Binding a mixed polar and nonpolar site with a nanobody

A surface that mixes exposed hydrocarbon with charged side chains and open backbone poses a chemical problem: a binder must cover the greasy groups without stranding the polar ones away from water. This site, on a MaoC/PaaZ C-terminal domain-containing protein from Emcibacter sp., presented that mixture across loops and helices.

Target sequence: MNSIRFDDIDKLNSLVSDEYGPWGKQRLISQEGISAFGQLTEDMQWIHVDAKRAKTDSPLGTTIAHGFFVLSFITALCRSDGYNIVGHSSALNYGIEHLRFIKPVLAGSHIHCRTRIDKVTEKKGGTMIDLGVAVHIVGDDDPCLVLSWKLFYRS

Starting nanobody: QVQLQESGGGLVQPGGSLRLSCAASGFPLSDYLIGWFRQAPGKEREFVAASIKSKPIRNYADSVKGRFTISTDNAKNTVYLQMNSLNSGDTAVYYCAAVDLREFIFGGGALKFYWGQGTQVTVSS

All structures and outcomes here were computed, and none was confirmed by experiment. Numbering runs sequentially along each chain, without an antibody scheme, and residues belong to the binder unless marked as the target's. Each mutant was made from the parent, the best design up to that point.

1. K55Y in CDR2 was combined with I105F, L111N and F113M in CDR3. Lys55 and Ile105 had only grazed the target, whereas Leu111 had rested on target Trp46 and Ile47, and Phe113 on target Asp57 and Pro59. The prediction flagged a possible affinity loss, and the parent stayed. No reliable pose emerged, so the loss of nonpolar cover at 111 or 113 was only a candidate explanation.

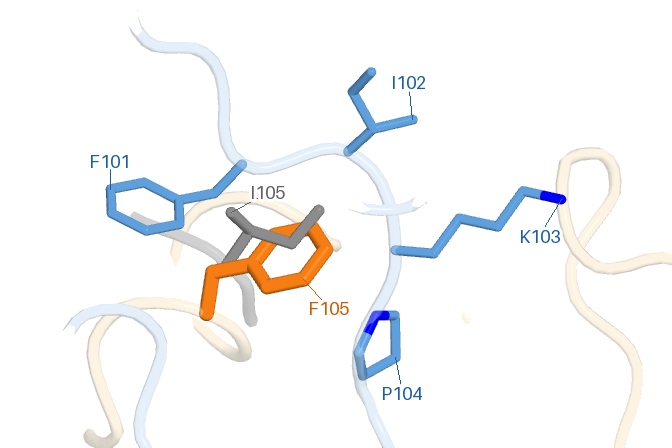
I105F beside target Phe101, Ile102, Lys103 and Pro104, with the old side chain gray, the new one orange and target residues blue. Here and below, any dashes link polar atoms that lie close in one sampled model; the text goes by what most predictions agree on, which may be fewer bonds.

2. I57L, V99L and A110P came together. Ile57 in CDR2 had touched target Lys103; in CDR3, Val99 had touched target Pro59 and Ala110 had lacked a lasting contact. Once these were in the sequence, predicted affinity was far lower, and the mutant was dropped. Its placement was uncertain. Proline restricts the backbone and may have distorted CDR3, but it was not tested alone.

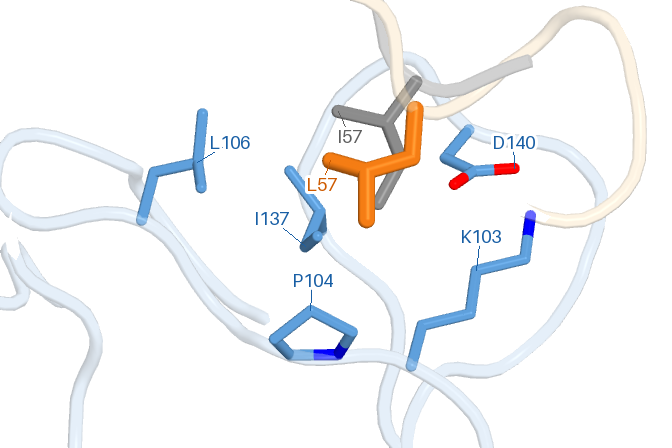
I57L near target Lys103, Pro104 and Leu106.

3. I52Q and K53R altered CDR2, and F104L altered CDR3. Ile52 and Phe104 had both lain against target Leu60 and Pro104, with Phe104 also reaching target Ile64; Lys53 had no regular partner. For this mutant, predicted binding was lower, and the parent was retained. Without a dependable structure, one could only suspect that polar glutamine suited those nonpolar neighbors poorly.

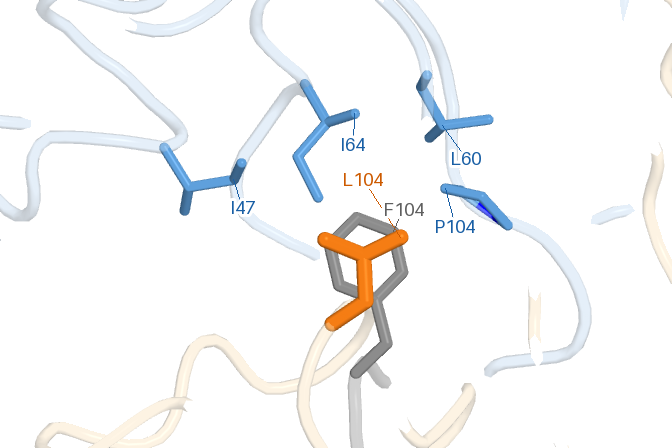
F104L among target Ile47, Leu60, Ile64 and Pro104.

4. K53M, I57W and F113V replaced the unengaged Lys53, the Ile57 beside target Lys103, and the Phe113 over target Asp57 and Pro59. The replacements were predicted to make the nanobody bind worse, and were discarded. No binding geometry could be assigned with confidence, although tryptophan may have been too bulky at 57.

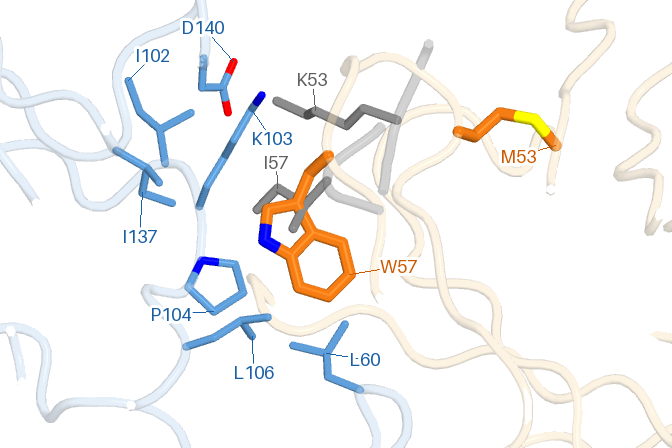
I57W and K53M laid onto the parent's pose, near target Ile102, Lys103 and Pro104.

5. L33V in CDR1 accompanied I105L and F113I. Leu33 had met target Pro59 and Leu60, Ile105 had skimmed target Phe101 to Lys103, and Phe113 had covered target Asp57 and Pro59. The prediction flagged a large possible affinity gain, and this mutant became the parent. Val33 kept both contacts, Leu105 settled along target Phe101 to Pro104, and Ile113 met target Trp46 and Pro59. In the framework, Phe37 gained contacts and Arg45 hydrogen-bonded to the backbone of target Thr56. All three replacements stayed nonpolar, suggesting a better match of shape.

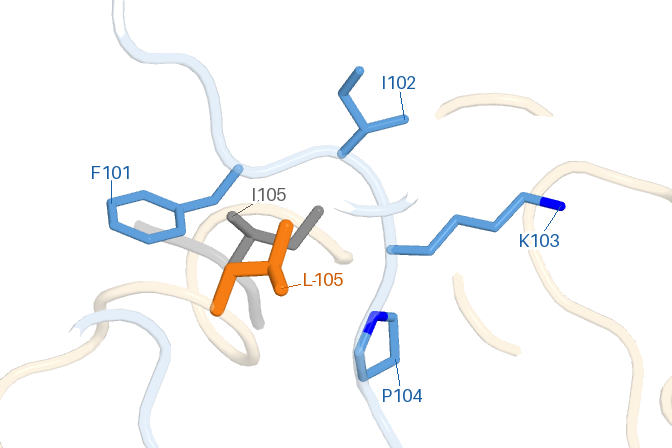
I105L beside target Phe101, Ile102, Lys103 and Pro104.

6. A97P, A98Y, L101F and I113Y all fell in CDR3. Both alanines had brushed target Pro59, Leu101 had touched target Pro104, and Ile113 had met target Trp46 and Pro59. With these in place, computed affinity was far lower, so the parent stayed. Tyr113 hydrogen-bonded to the backbone of target Asp57, but Phe37 and Arg45 lost their recent gains. Added bulk or the proline probably shifted the framework, at a cost that a new hydrogen bond did not repay.

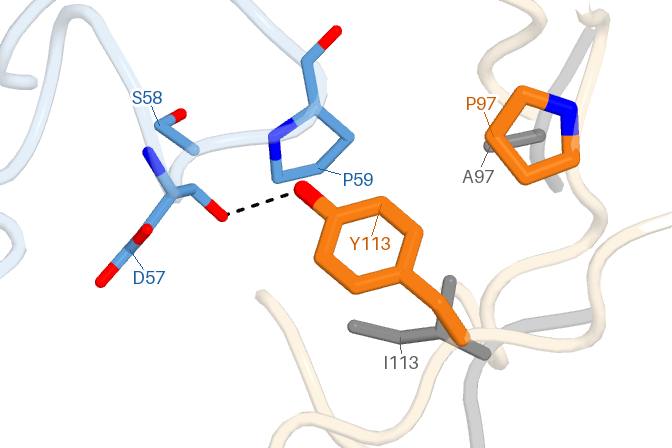
I113Y and A97P near target Asp57, Ser58 and Pro59, with the parent laid onto the mutant's pose.

7. I52L was joined by L101N, G107D and L111V in CDR3. Ile52 had contacted target Leu60 and Pro104, and Leu101 the latter. The Gly107 backbone had hydrogen-bonded to target Gln45, while Leu111 had lightly touched target Trp46 and Ile47. For this set, modelled binding was far lower, and nothing was kept. Asp107 lost the hydrogen bond, Leu52 left target Leu60, and Phe104 left target Ile47, Leu60 and Ile64. Removing a flexible glycine may have reshaped the loop.

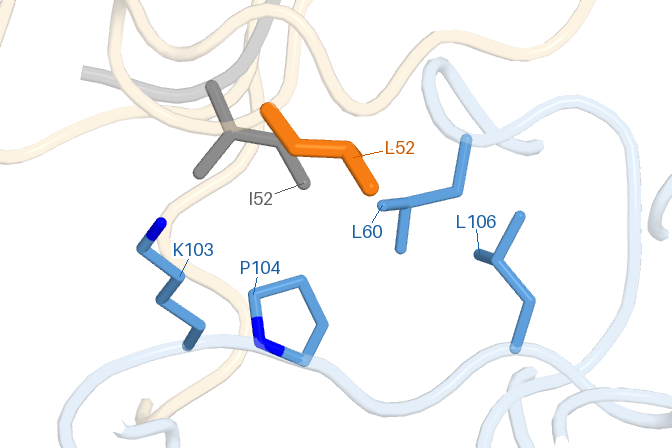
I52L near target Leu60, Lys103, Pro104 and Leu106.

8. F104L, F106N and G108T changed the middle of CDR3. Phe104 had sat among target Ile47, Leu60, Ile64 and Pro104, Phe106 had leaned on target Phe101, and Gly108 had grazed target Gln45. The trio was predicted to make the nanobody bind better, and was carried forward. Leu104 kept all those partners except target Leu60, Asn106 and Thr108 made little or no contact, and Gly107 lost its hydrogen bond. Although Ala97 closed onto target Pro59, the contacts did not explain the gain.

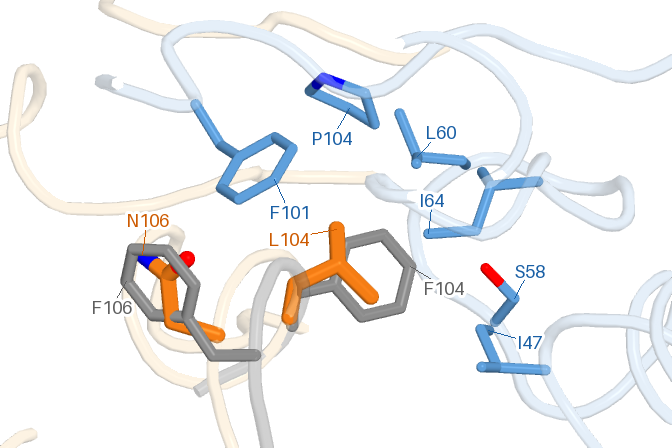
F104L and F106N with target Ile47, Leu60, Ile64, Phe101 and Pro104.

9. L101D, L105A and I113L replaced residues lying, respectively, against target Pro104, the target stretch from Phe101 to Pro104, and target Pro59. The prediction flagged a large possible affinity loss, and the parent stood. Asp101 made only glancing contact and Ala105 no longer reached target Pro104, though Leu113 added target Trp46. Uncovering target Pro104 while placing a charge nearby was a plausible cause.

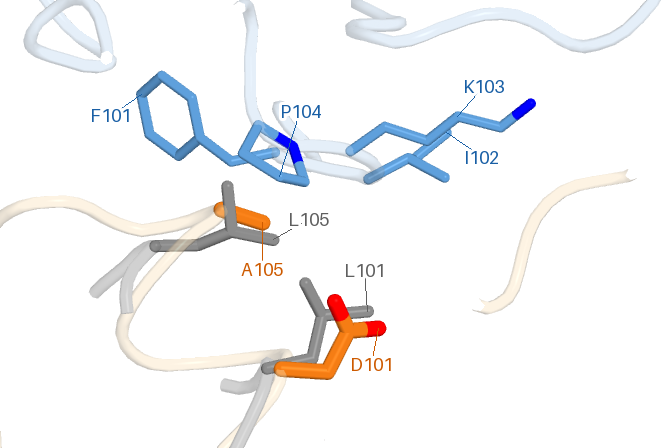
L105A and L101D beside target Phe101, Ile102, Lys103 and Pro104.

10. G35L in CDR1 came with L104M and N106W. Gly35 had just reached target Pro59, Leu104 had fitted against target Ile47, Ile64 and Pro104, and Asn106 had skimmed target Phe101. Once these were introduced, expected affinity was far lower, and the mutant was set aside. No trustworthy pose was found. Crowding was one possibility, since leucine and tryptophan demand much more room than the residues they replaced.

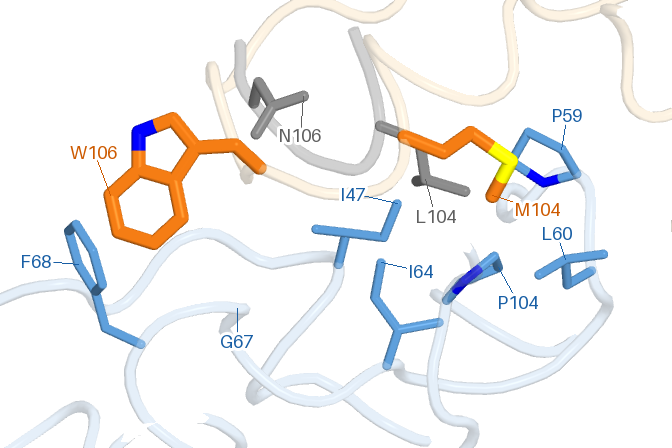
L104M and N106W near target Ile47, Leu60, Ile64 and Pro104.

11. K53S, K55V and I57L were combined with V99L. Lys53 had been unengaged, Lys55 had formed a salt bridge with target Asp142, Ile57 had brushed target Leu60 and Leu106, and Val99 had touched target Pro59. For this mutant, predicted binding was higher, and it became the parent. Val55 lay against target Ile102 and Lys103, Leu57 met target Pro104, and Leu99 stayed on target Pro59. New backbone hydrogen bonds joined Pro56 to target Lys103 and framework Phe47 to target Lys55. Exposed salt bridges often contribute little, so close packing and backbone pairing may have outweighed the lost one.

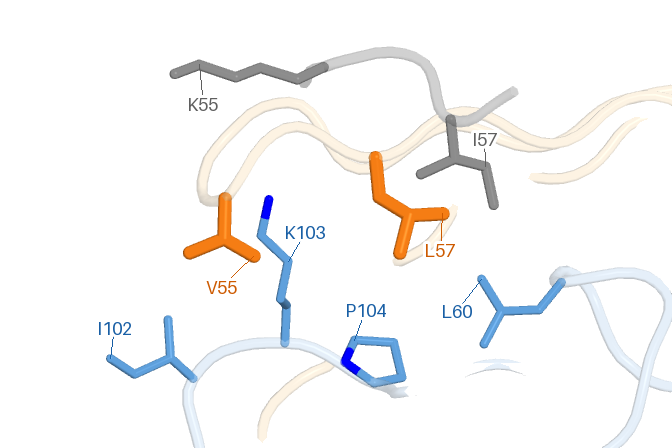
K55V and I57L near target Leu60, Ile102, Lys103 and Pro104, with the parent laid onto the mutant's pose.

12. I34L in CDR1 accompanied I52T, L104M and L105I. Ile34 had grazed target Pro59, while Ile52, Leu104 and Leu105 had all pressed on target Pro104, the leucines also holding their other partners. These replacements were predicted to make binding far worse, and were rejected. Thr52 lost steady contact, Met104 traded target Pro104 for target Leu60, Ile105 left target Ile102, and the Phe47 hydrogen bond disappeared. Thinner cover of target Pro104 and its neighbors was a likely contributor; even isomers such as leucine and isoleucine fill space differently.

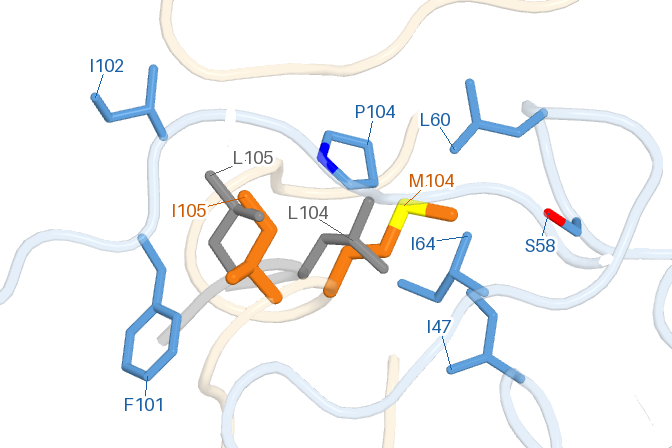
L105I and L104M with target Ile47, Leu60, Ile64, Phe101, Ile102 and Pro104.

13. L99K, L104P, G109E and L111N were all in CDR3. Leu99 had covered target Pro59, and Leu104 target Ile47, Ile64 and Pro104. The Gly109 backbone had hydrogen-bonded to target Gln45, and Leu111 had rested on target Gln45 and Ile47. The prediction flagged a large possible affinity loss, leaving the parent in place. Pro104, Asn111, Glu103 and Asn106 all formed new hydrogen bonds, but the packing at 104, the bond at 109 and several CDR2 contacts vanished. Polar contacts must compete with water and apparently made poor substitutes.

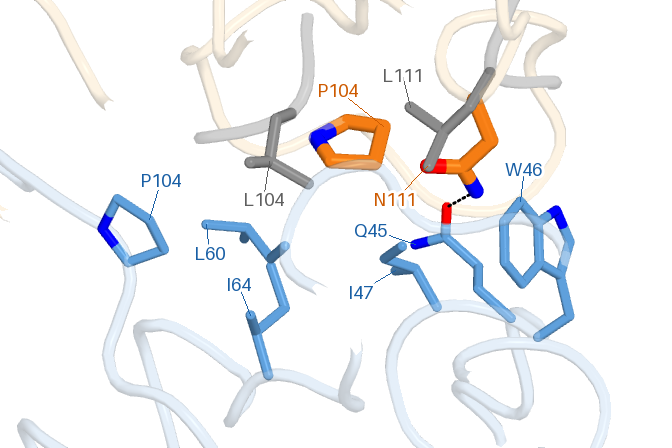
L111N and L104P near target Gln45, Trp46, Ile47 and Pro104.

14. S30Y, P56G and R102E placed one replacement in each CDR. Ser30 and Arg102 had no lasting target contact, and the Pro56 backbone had hydrogen-bonded to target Lys103. With these in the sequence, predicted affinity was about unchanged, and the parent was kept. None of the new residues engaged the target, but the Val55 backbone took up a bond to target Lys103, which may have compensated.

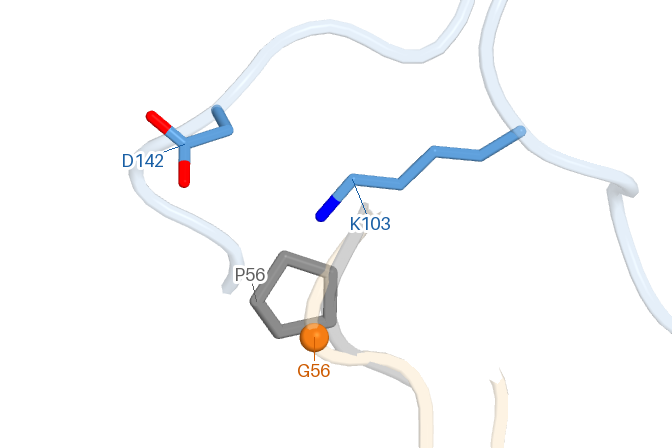
P56G near target Lys103 and Asp142.

15. V33F came with I52Y and N59I in CDR2. Val33 had contacted target Pro59 and Leu60, and Ile52 target Pro104. Asn59 had touched target Leu106 and hydrogen-bonded to the backbone of target Leu60. For this combination, computed binding was far lower, and it was abandoned. The pose was unresolved, but the two rings may have overfilled the interface, and an isoleucine side chain cannot supply asparagine's hydrogen bond.

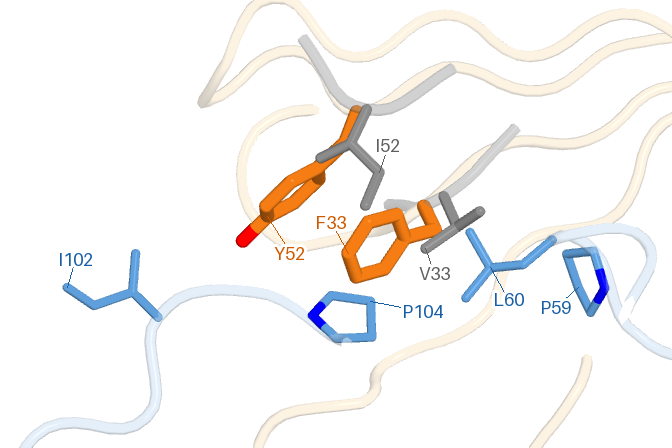
V33F and I52Y with target Pro59, Leu60, Ile102 and Pro104.

16. S30Y, P56G and R102E were tried with I52V. Of the old residues, only Ile52, against target Pro104, and Pro56, bonded to target Lys103, had steady partners. The nanobody was predicted to bind about as well as before, and the parent remained. Val52 only brushed target Leu60, but Leu101 reached target Pro104 and Val55 again bonded to target Lys103. Other residues thus seemed able to make up for the small changes.

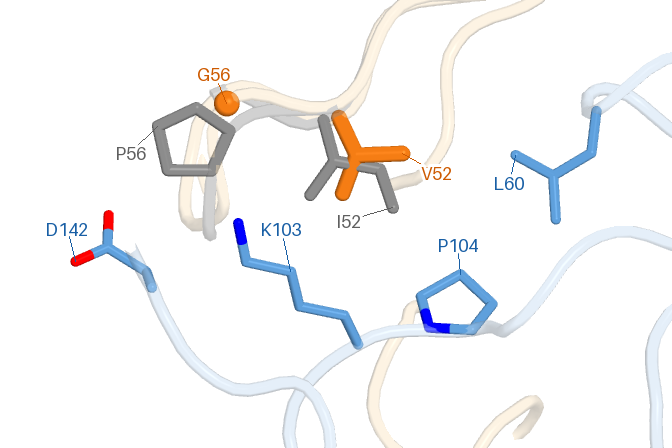
I52V and P56G near target Leu60, Lys103, Pro104 and Asp142.

The best design overall was mutant 11, which had a confidently modelled interface and was predicted to bind far better than the starting nanobody. It carried L33V, I105L and F113I from mutant 5, F104L, F106N and G108T from mutant 8, and its own K53S, K55V, I57L and V99L.

Final sequence: QVQLQESGGGLVQPGGSLRLSCAASGFPLSDYVIGWFRQAPGKEREFVAASISSVPLRNYADSVKGRFTISTDNAKNTVYLQMNSLNSGDTAVYYCAALDLRELLNGTGALKIYWGQGTQVTVSS

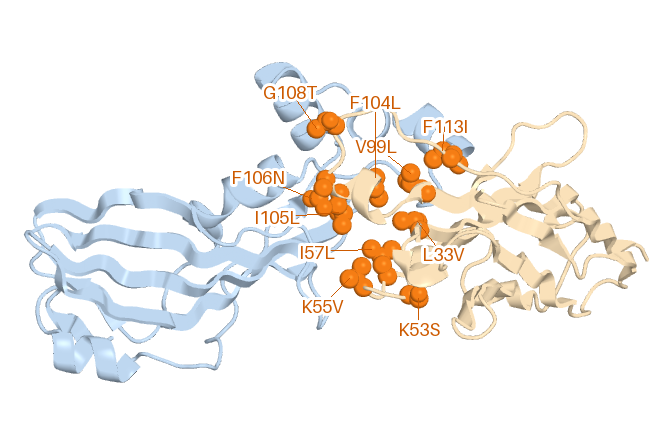
The whole final complex, with the target pale blue, the binder pale orange and side chains that differ from the start as orange spheres.

The predictions favored medium-sized aliphatic side chains around two target prolines. Val33, Leu99 and Ile113, helped by framework Phe37, surrounded target Pro59. Ile52, Leu57, Leu104 and Leu105 surrounded target Pro104, with Val55 on neighboring target Ile102 and Lys103. Leu104 and Leu111 covered target Ile47, while Phe47 and Ala50 covered target Leu60.

The favored polar contacts mostly involved backbone. Arg45, Phe47 and Asn59 bonded to the target's main chain, and Arg45 also paired with target Asp57. The backbones of Pro56 and Gly109 bonded to target Lys103 and Gln45, respectively. Positions 30, 56 and 102 tolerated the replacements tried, even alongside valine at 52.

Because replacements came in groups, the cautions remain inferences. The predictions disfavored sets that put polar or aromatic residues at 52, charged or polar ones at 99, 101 or 111, methionine or proline at 104, or alanine at 105. They also disfavored sets with new prolines elsewhere in CDR3 or much larger side chains at 33, 35 or 98. Above all, they favored a close nonpolar fit over extra bulk, and over hydrogen bonds gained at the expense of that fit.